The target is a bacterial acyl carrier protein, with the sequence: MKETKQLLKDLKNLISKETGVSREEIALNSHFEEDLNIDTFEFANLMISVEEVFNVEINPEDIEKIKTVQNLLHFLEDNL

The starting binder is an antibody Fv, with these heavy and light chains: VH: EVKLQESGPSLVKPSQTLSLTCSVTGDTRGLFAWSWIRQFPGNRLEYMGFVGTDGKKYYNPSLKSRISITRDTSKNQYYLDLNSVTTEDTAVYYCANFRLGYWGQGTTVTVSS VL: DIELTQSPATLSVTPGNSVSISCRASQSVLHNSGQNRLFWYQQKSHESPRLLIKYASELVSGIPSRFSGSGSGTDFTLSINSVETEDLAVYFCQQSLESNRTFGGGTKLEIK

The predicted pose of the binder on its target:
Amino acid sequence: MKETKQLLKDLKNLISKETGVSREEIALNSHFEEDLNIDTFEFANLMISVEEVFNVEINPEDIEKIKTVQNLLHFLEDNL
Amino acid sequence: EVKLQESGPSLVKPSQTLSLTCSVTGDTRGLFAWSWIRQFPGNRLEYMGFVGTDGKKYYNPSLKSRISITRDTSKNQYYLDLNSVTTEDTAVYYCANFRLGYWGQGTTVTVSS
Amino acid sequence: DIELTQSPATLSVTPGNSVSISCRASQSVLHNSGQNRLFWYQQKSHESPRLLIKYASELVSGIPSRFSGSGSGTDFTLSINSVETEDLAVYFCQQSLESNRTFGGGTKLEIK
Repeated sequence: MKETKQLLKDLKNLISKETGVSREEIALNSHFEEDLNIDTFEFANLMISVEEVFNVEINPEDIEKIKTVQNLLHFLEDNL
Repeated sequence: EVKLQESGPSLVKPSQTLSLTCSVTGDTRGLFAWSWIRQFPGNRLEYMGFVGTDGKKYYNPSLKSRISITRDTSKNQYYLDLNSVTTEDTAVYYCANFRLGYWGQGTTVTVSS
Repeated sequence: DIELTQSPATLSVTPGNSVSISCRASQSVLHNSGQNRLFWYQQKSHESPRLLIKYASELVSGIPSRFSGSGSGTDFTLSINSVETEDLAVYFCQQSLESNRTFGGGTKLEIK
């Protein structure tokens, strides 16, 4: 609970820093492309930052499943 | 540490397909996507495109009908195919990561009859 | 395409003096995040480009502090304070605002 809250906070900060999307606009159910307007180029850049900041590996099969902030948070919880 | 190495023919005839391989070694898991860049005689650099882990690709519009960038994740290899080459495609070809911070040494390709 | 125009095309300098290289973009490269997606590269003879400055002003780790970058939007400058002989190279600006990345034409730094 406490660890998940901190992880979500860190994730929202990273998304906002890399894309310029306001932290207040980022919710768990936010879809990166459809809701946050993060296009292919920006999404690739964001995923690289996620791998670097959280020291994780995102494989092709993982990336295909990451559509929402919640999907990414779940991936991080499982791989940290 | 990541290392990139381009390989392929140094001489290609006009109208043929130029095919190059980028082999990536070292810690590549933190480097998500890979790019191809070429440098013409006279130093001009041209970004050719990328392929990412999400399977999405970008090709420079000037090359769109002729270019293909593909990958084999099991070999950590990335490929460039450029169709229907002319002498104007003579250049040094580089592979690089998505953020263009890591570049290979480059491979010189001459297109000549 | 965002065209990057570098000036001058060639500089000649005595070691110890300082130089500045200009890069002008045809459109702003200031990203919605507040970051300028403008980068500087050094290319020595027979070598691949080496990244010096990211995001207009952020010095890459391992690059000597005599290199610095400044500017925003459309006008950018690479500065080399107290040029050394190993700085003989061609310098490029590069923008990554969008997928259609472009490079400046290059500035050749010659040592007198």

The site is largely helical. At the start, heavy Phe32, Phe50 and Phe98 cover a hydrophobic patch formed by target Phe41, Ala44, Met47, Ile48 and Ile63. Acidic residues border it: target Glu42 pairs with light Arg37, and target Glu52 with heavy Arg99. Binder residues are labelled heavy or light, and numbering is sequential along each chain. All structures and binding effects described here are computed, not measured.

Variant 1 has lysine in place of light Arg37, and the modelled interface deteriorates. Arginine forms a salt bridge with target Glu42 and a hydrogen bond to the Glu18 backbone, whereas lysine holds no lasting contact. Light His31 also stops resting against target Glu42. In this pose, lysine probably cannot reproduce the reach and bonding of arginine's broad guanidinium group.

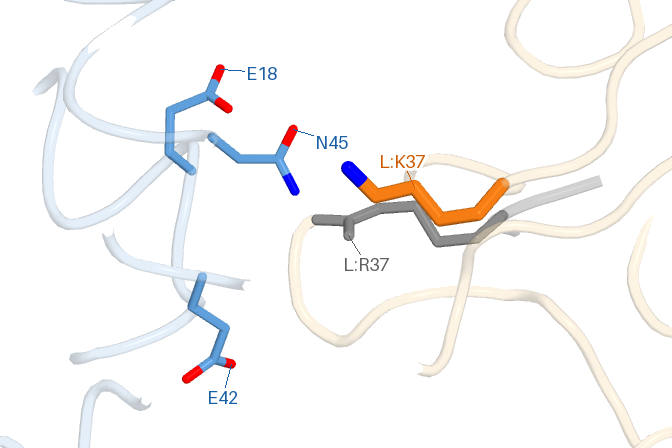
Lysine (orange, new) in place of light Arg37 (gray, old), with target Glu18, Glu42 and Asn45 in blue. Each close-up shows one of several predicted models, with close polar atoms joined by dashes; only those that persist from model to model count as bonds in the text.

Variant 2 combines glutamine in place of heavy Arg99, lysines in place of light Arg37 and Arg101, and alanine in place of light Ser99. It comes out far behind the starting design in the prediction. The antibody binds in a different pose, and heavy position 99 trades target Asn45, Ile48, Ser49 and Glu52 for Phe41. Salt bridges from the lysines to target Glu42 and Asp39 apparently do not compensate.

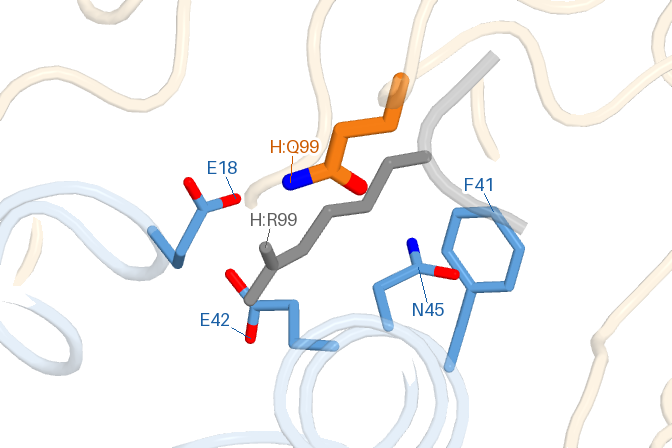
Glutamine in place of heavy Arg99, with the old binder laid onto the new pose, near target Glu18, Phe41, Glu42 and Asn45.

Variant 3, with asparagine in place of light Ser33, is predicted to improve binding. Serine only grazes target residues 17 to 20, while asparagine hydrogen-bonds to the backbone of target Lys17 and Glu18 and lies against Glu18. The longer amide side chain seems better able to reach this helix end. This variant becomes the running best.

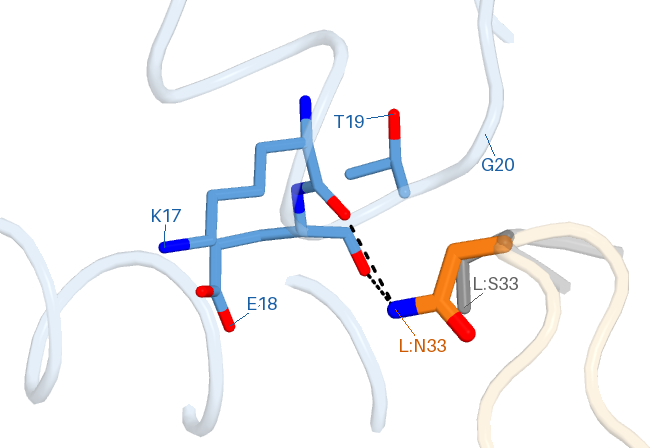
Asparagine in place of light Ser33, beside target Lys17, Glu18, Thr19 and Gly20.

Variant 4 puts serine in place of heavy Tyr58 and leaves the prediction about level. Neither residue engages the target consistently, and the replacement is not kept.

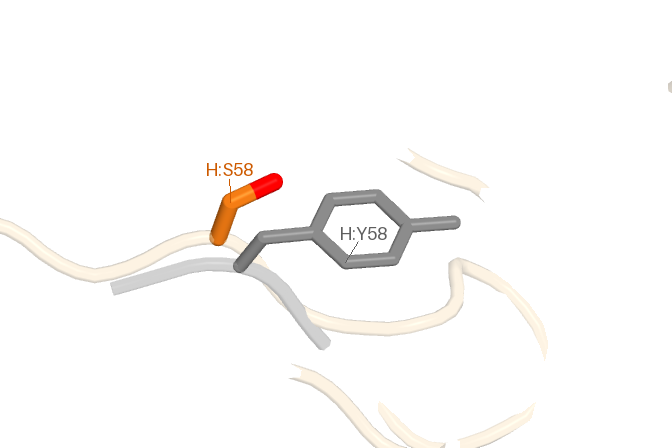
Serine in place of heavy Tyr58, with no target residue close enough to draw.

Variant 5 carries asparagine in place of heavy Leu31, tyrosine in place of heavy Phe32, histidine in place of light Arg37 and isoleucine in place of light Glu98. The modelled interaction gets much weaker. Target Glu42 loses its salt bridge to light position 37 and its hydrogen bond to light His31, while target Glu51 loses packing from heavy positions 29 and 32. No single replacement can be blamed, and none is kept.

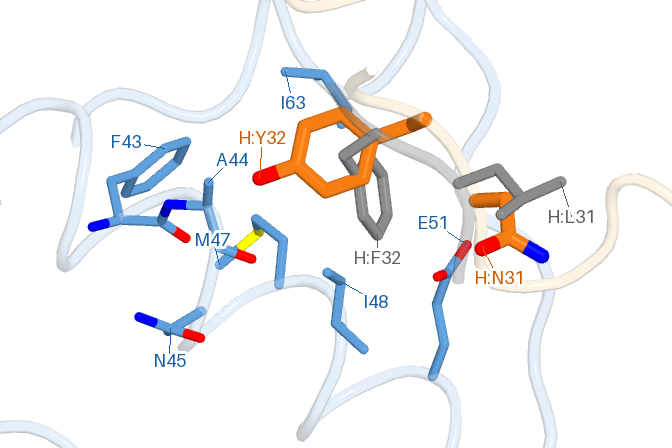
Tyrosine in place of heavy Phe32 and asparagine in place of heavy Leu31, near target Met47, Ile48, Glu51 and Ile63.

Variant 6 has valine in place of heavy Gly52, and the predicted effect is positive. Glycine makes no stable contact, whereas valine's branched, nonpolar side chain meets target Ile63, plausibly extending the hydrophobic interface. The pose also shifts. The heavy Gly30 backbone moves its hydrogen bond from target Glu51 to Asn59, heavy Asp54 reaches target Glu64, and light His31 bonds to the target Glu18 backbone. Heavy Arg29 releases target Glu51 and Asn55. Valine joins the running best.

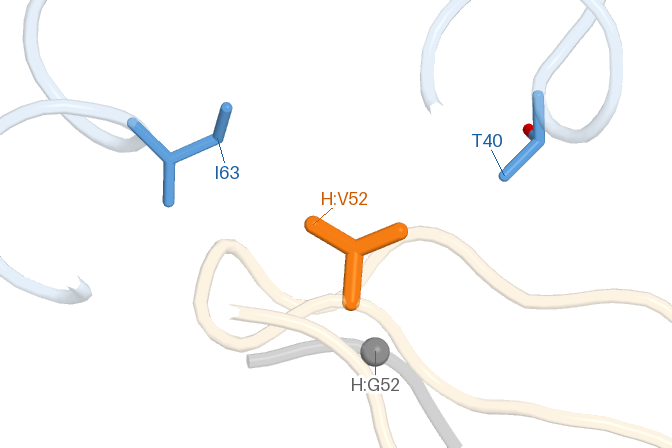
Valine in place of heavy Gly52, with target Thr40 and Ile63.

Variant 7, with tyrosine in place of heavy Phe32, is predicted to impair binding. Phenylalanine sits among target Ala44, Met47, Ile58 and Ile63. Tyrosine hydrogen-bonds to the backbone of target Met47 and Ile48 but gives up Ala44 and Ile58. As the pose shifts, heavy Val52 leaves target Ile63 and heavy Asp54 loses its salt bridge to target Lys67. Accommodating a hydroxyl in this nonpolar patch seems to cost more than it returns, and phenylalanine stays.

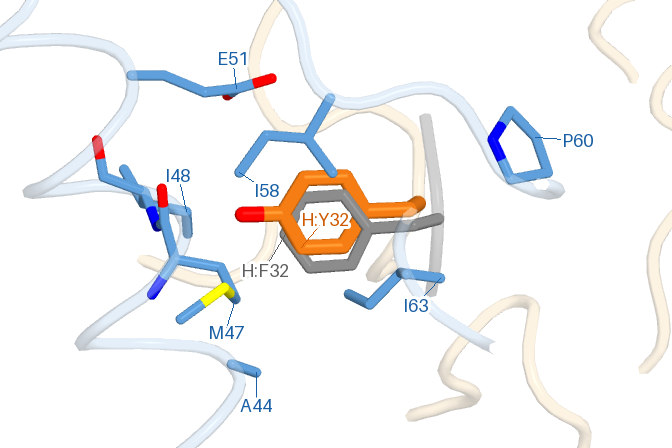
Tyrosine in place of heavy Phe32, among target Ala44, Met47, Ile48, Ile58 and Ile63.

Variant 8 has alanine in place of heavy Thr53, with little predicted effect. Both residues lie against target Pro60, suggesting that a methyl group suffices there. Heavy Arg29 gains a salt bridge to target Glu57 and heavy Phe32 reaches target Ile48, without evident benefit. The running best stands.

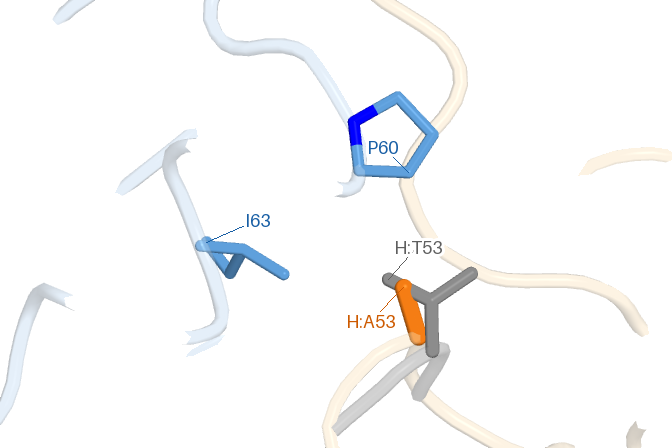
Alanine in place of heavy Thr53, with target Pro60 and Ile63.

Variant 9 brings tyrosines in place of heavy Thr53 and Arg99, asparagine in place of heavy Asp54 and isoleucine in place of light Arg101. The modelled interface deteriorates sharply. The tyrosines find target Ile63, Phe41 and Asn45, but salt bridges to target Glu51, Glu52 and Lys67 disappear, and in the shifted pose heavy Val52 no longer meets target Ile63. Added bulk and lost charge may both contribute. The set is dropped.

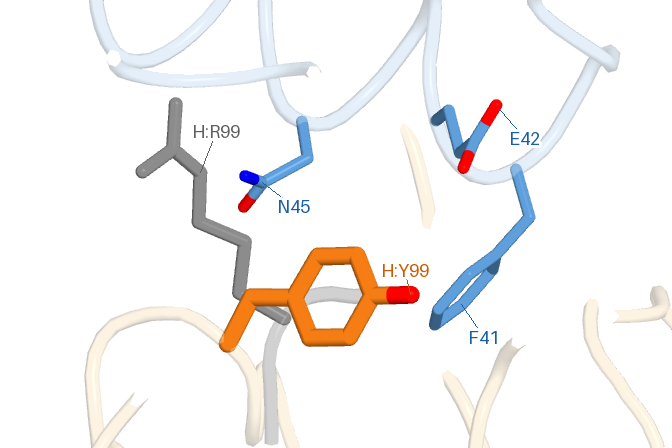
Tyrosine in place of heavy Arg99, with the old binder laid onto the new pose, near target Phe41, Glu42 and Asn45.

Variant 10, with serine in place of heavy Arg99, comes out roughly even in the prediction and is not kept. Arginine leans on target Ile48 and pairs with Glu51 and Glu52, while serine merely skims Ile48, which heavy Phe32 now covers. These salt bridges may be worth little once the cost of stripping water from the charges is paid.

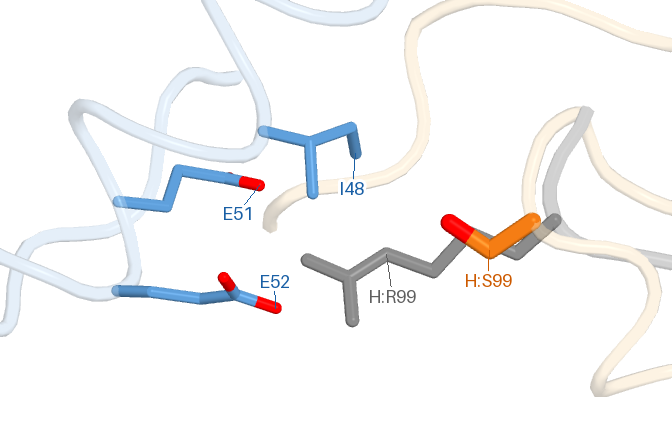
Serine in place of heavy Arg99, with target Ile48, Glu51 and Glu52.

Variant 11 puts tyrosine in place of heavy Thr28, and predicted binding hardly moves. The ring settles on target Pro60, which threonine only brushes, but extra coverage here appears to add little. Threonine remains.

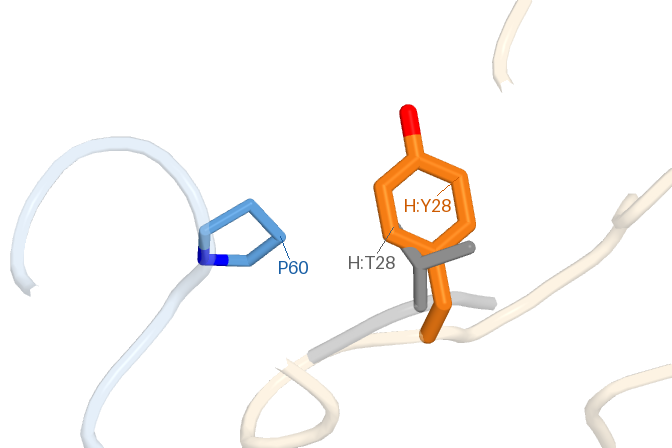
Tyrosine in place of heavy Thr28, beside target Pro60.

Variant 12 has tryptophans in place of heavy Phe50 and light Asn33, and phenylalanines in place of light Tyr55 and Arg101. The predicted effect is strongly negative. Packing on target Thr40 and Phe41 persists, but light positions 33 and 55 lose their hydrogen bonds to target Glu18 and Glu52, respectively. The salt bridge from heavy Asp54 to target Lys67 also goes. Largely nonpolar rings may suit the acidic border poorly, though the replacements' effects cannot be separated. None is retained.

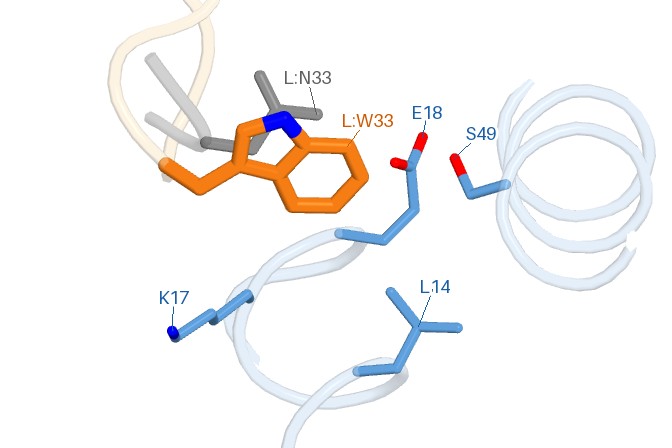
Tryptophan in place of light Asn33, near target Leu14, Lys17, Glu18 and Ser49.

Variant 13 again puts lysine in place of light Arg37, now on the current running best, and the modelled interaction is about unchanged. Arginine here pairs with target Glu18 instead of Glu42, and lysine still finds no regular partner. Light Asn33 gains packing against target Glu18, perhaps offsetting the loss. The contrast with variant 1 suggests that arginine's value depends on the pose and its neighbours. It stays in the running best.

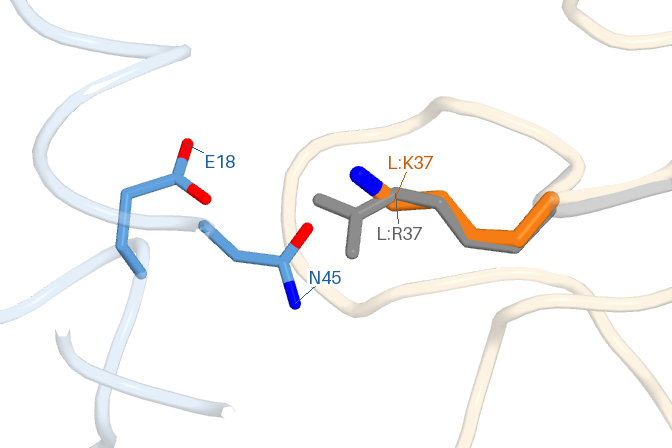
Lysine in place of light Arg37, with target Glu18 and Asn45.

Variant 14 combines alanine in place of heavy Thr53, threonine in place of heavy Lys57, serine in place of heavy Arg99 and leucine in place of light Asn32. It comes out ahead in the prediction. Leucine rests on target Lys17 and Gly20, where asparagine scarcely reached Lys17, while heavy position 57 stays at the fringe of target Thr40. The alanine and serine behave as they did singly, when each was neutral. Leucine's nonpolar contact is therefore a plausible contributor, but no variant isolates it. All four replacements enter the running best.

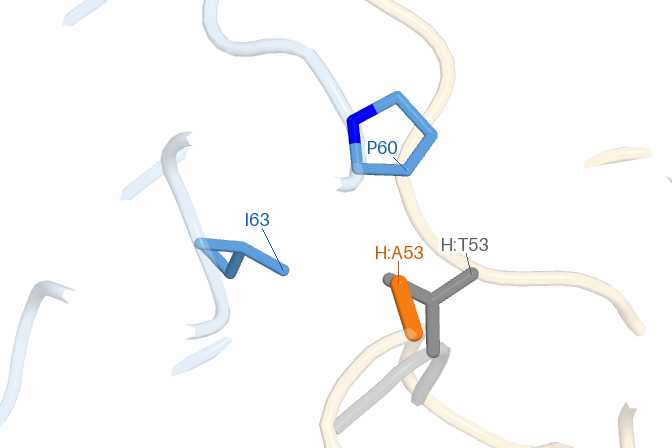
Alanine in place of heavy Thr53, beside target Pro60 and Ile63.

Variant 15 carries asparagine in place of heavy Gly30, valine in place of heavy Ala53, serine in place of light Arg37 and threonine in place of light Ser99. The modelled interaction gets far weaker. Asparagine adds contact with target Glu51 and Glu57, and the new valine with target Ile63. However, heavy Val52 loses target Ile63, heavy Phe32 loses target Ile48 and Ile58, and the salt bridge to target Glu18 vanishes. The larger heavy-chain residues may crowd the hydrophobic core. The set is discarded.

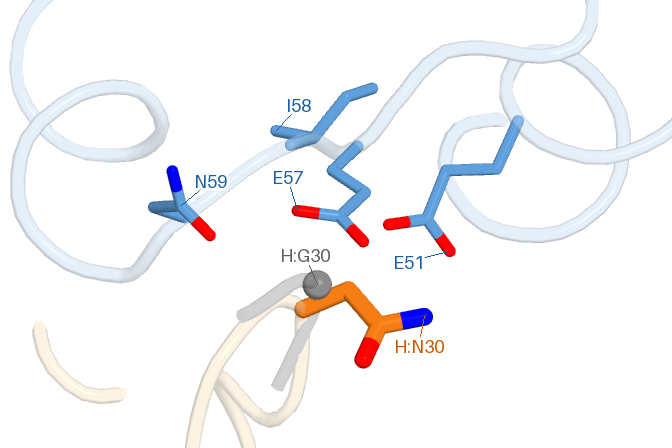
Asparagine in place of heavy Gly30, near target Glu51, Glu57, Ile58 and Asn59.

Variant 16, with alanine in place of light Ser99, is essentially neutral in the prediction. Either residue touches target Phe41, so the hydroxyl seems dispensable. Light Arg101 slips off that ring without clear cost. Serine is retained.

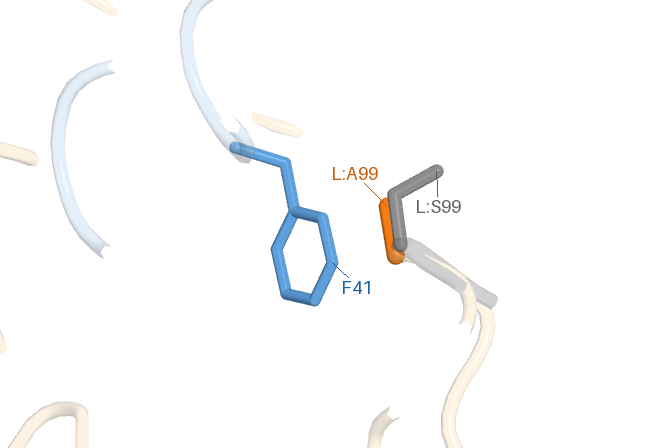
Alanine in place of light Ser99, beside target Phe41.

Variant 17 has histidine in place of heavy Leu31, and predicted binding stays much the same. Both make only glancing contact with target Ile58 and Pro60, and the replacement is not adopted.

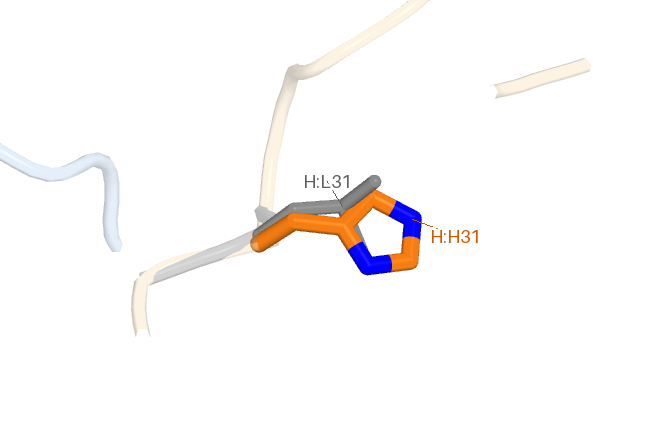
Histidine in place of heavy Leu31, with no target residue close enough to draw.

The overall best is variant 14, which is predicted to bind far better than the starting design, with a confidently modelled interface. It carries heavy Val52, Ala53, Thr57 and Ser99, and light Leu32 and Asn33. Its sequence is: VH: EVKLQESGPSLVKPSQTLSLTCSVTGDTRGLFAWSWIRQFPGNRLEYMGFVVADGKTYYNPSLKSRISITRDTSKNQYYLDLNSVTTEDTAVYYCANFSLGYWGQGTTVTVSS VL: DIELTQSPATLSVTPGNSVSISCRASQSVLHLNGQNRLFWYQQKSHESPRLLIKYASELVSGIPSRFSGSGSGTDFTLSINSVETEDLAVYFCQQSLESNRTFGGGTKLEIK

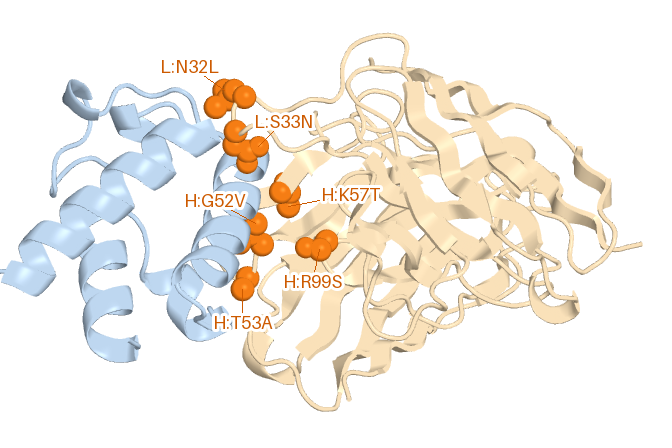
The final complex, with the target in pale blue, the binder in pale orange and side chains that differ from the start as orange spheres.

Against this target, the predictions favor a nonpolar core, with heavy Phe32, Phe50 and Phe98 over the patch running from target Phe41 to Ile48, and heavy Val52 on target Ile63. A small residue suffices at heavy position 53, against target Pro60. At the helix end around target Lys17 and Glu18, they favor a hydrogen-bonding amide at light position 33 and, less certainly, leucine at light position 32. The favored design also pairs heavy Asp54 with target Lys67, light Tyr55 with target Glu52, and light Arg37 with target Glu18, although lysine is tolerated at that position in the later pose. Heavy position 99 needs no charge in that pose. The predictions argue against a hydroxyl on the ring of heavy Phe32 and, on the evidence of combined replacements only, against added bulk beside the core or the loss of several polar border contacts at once.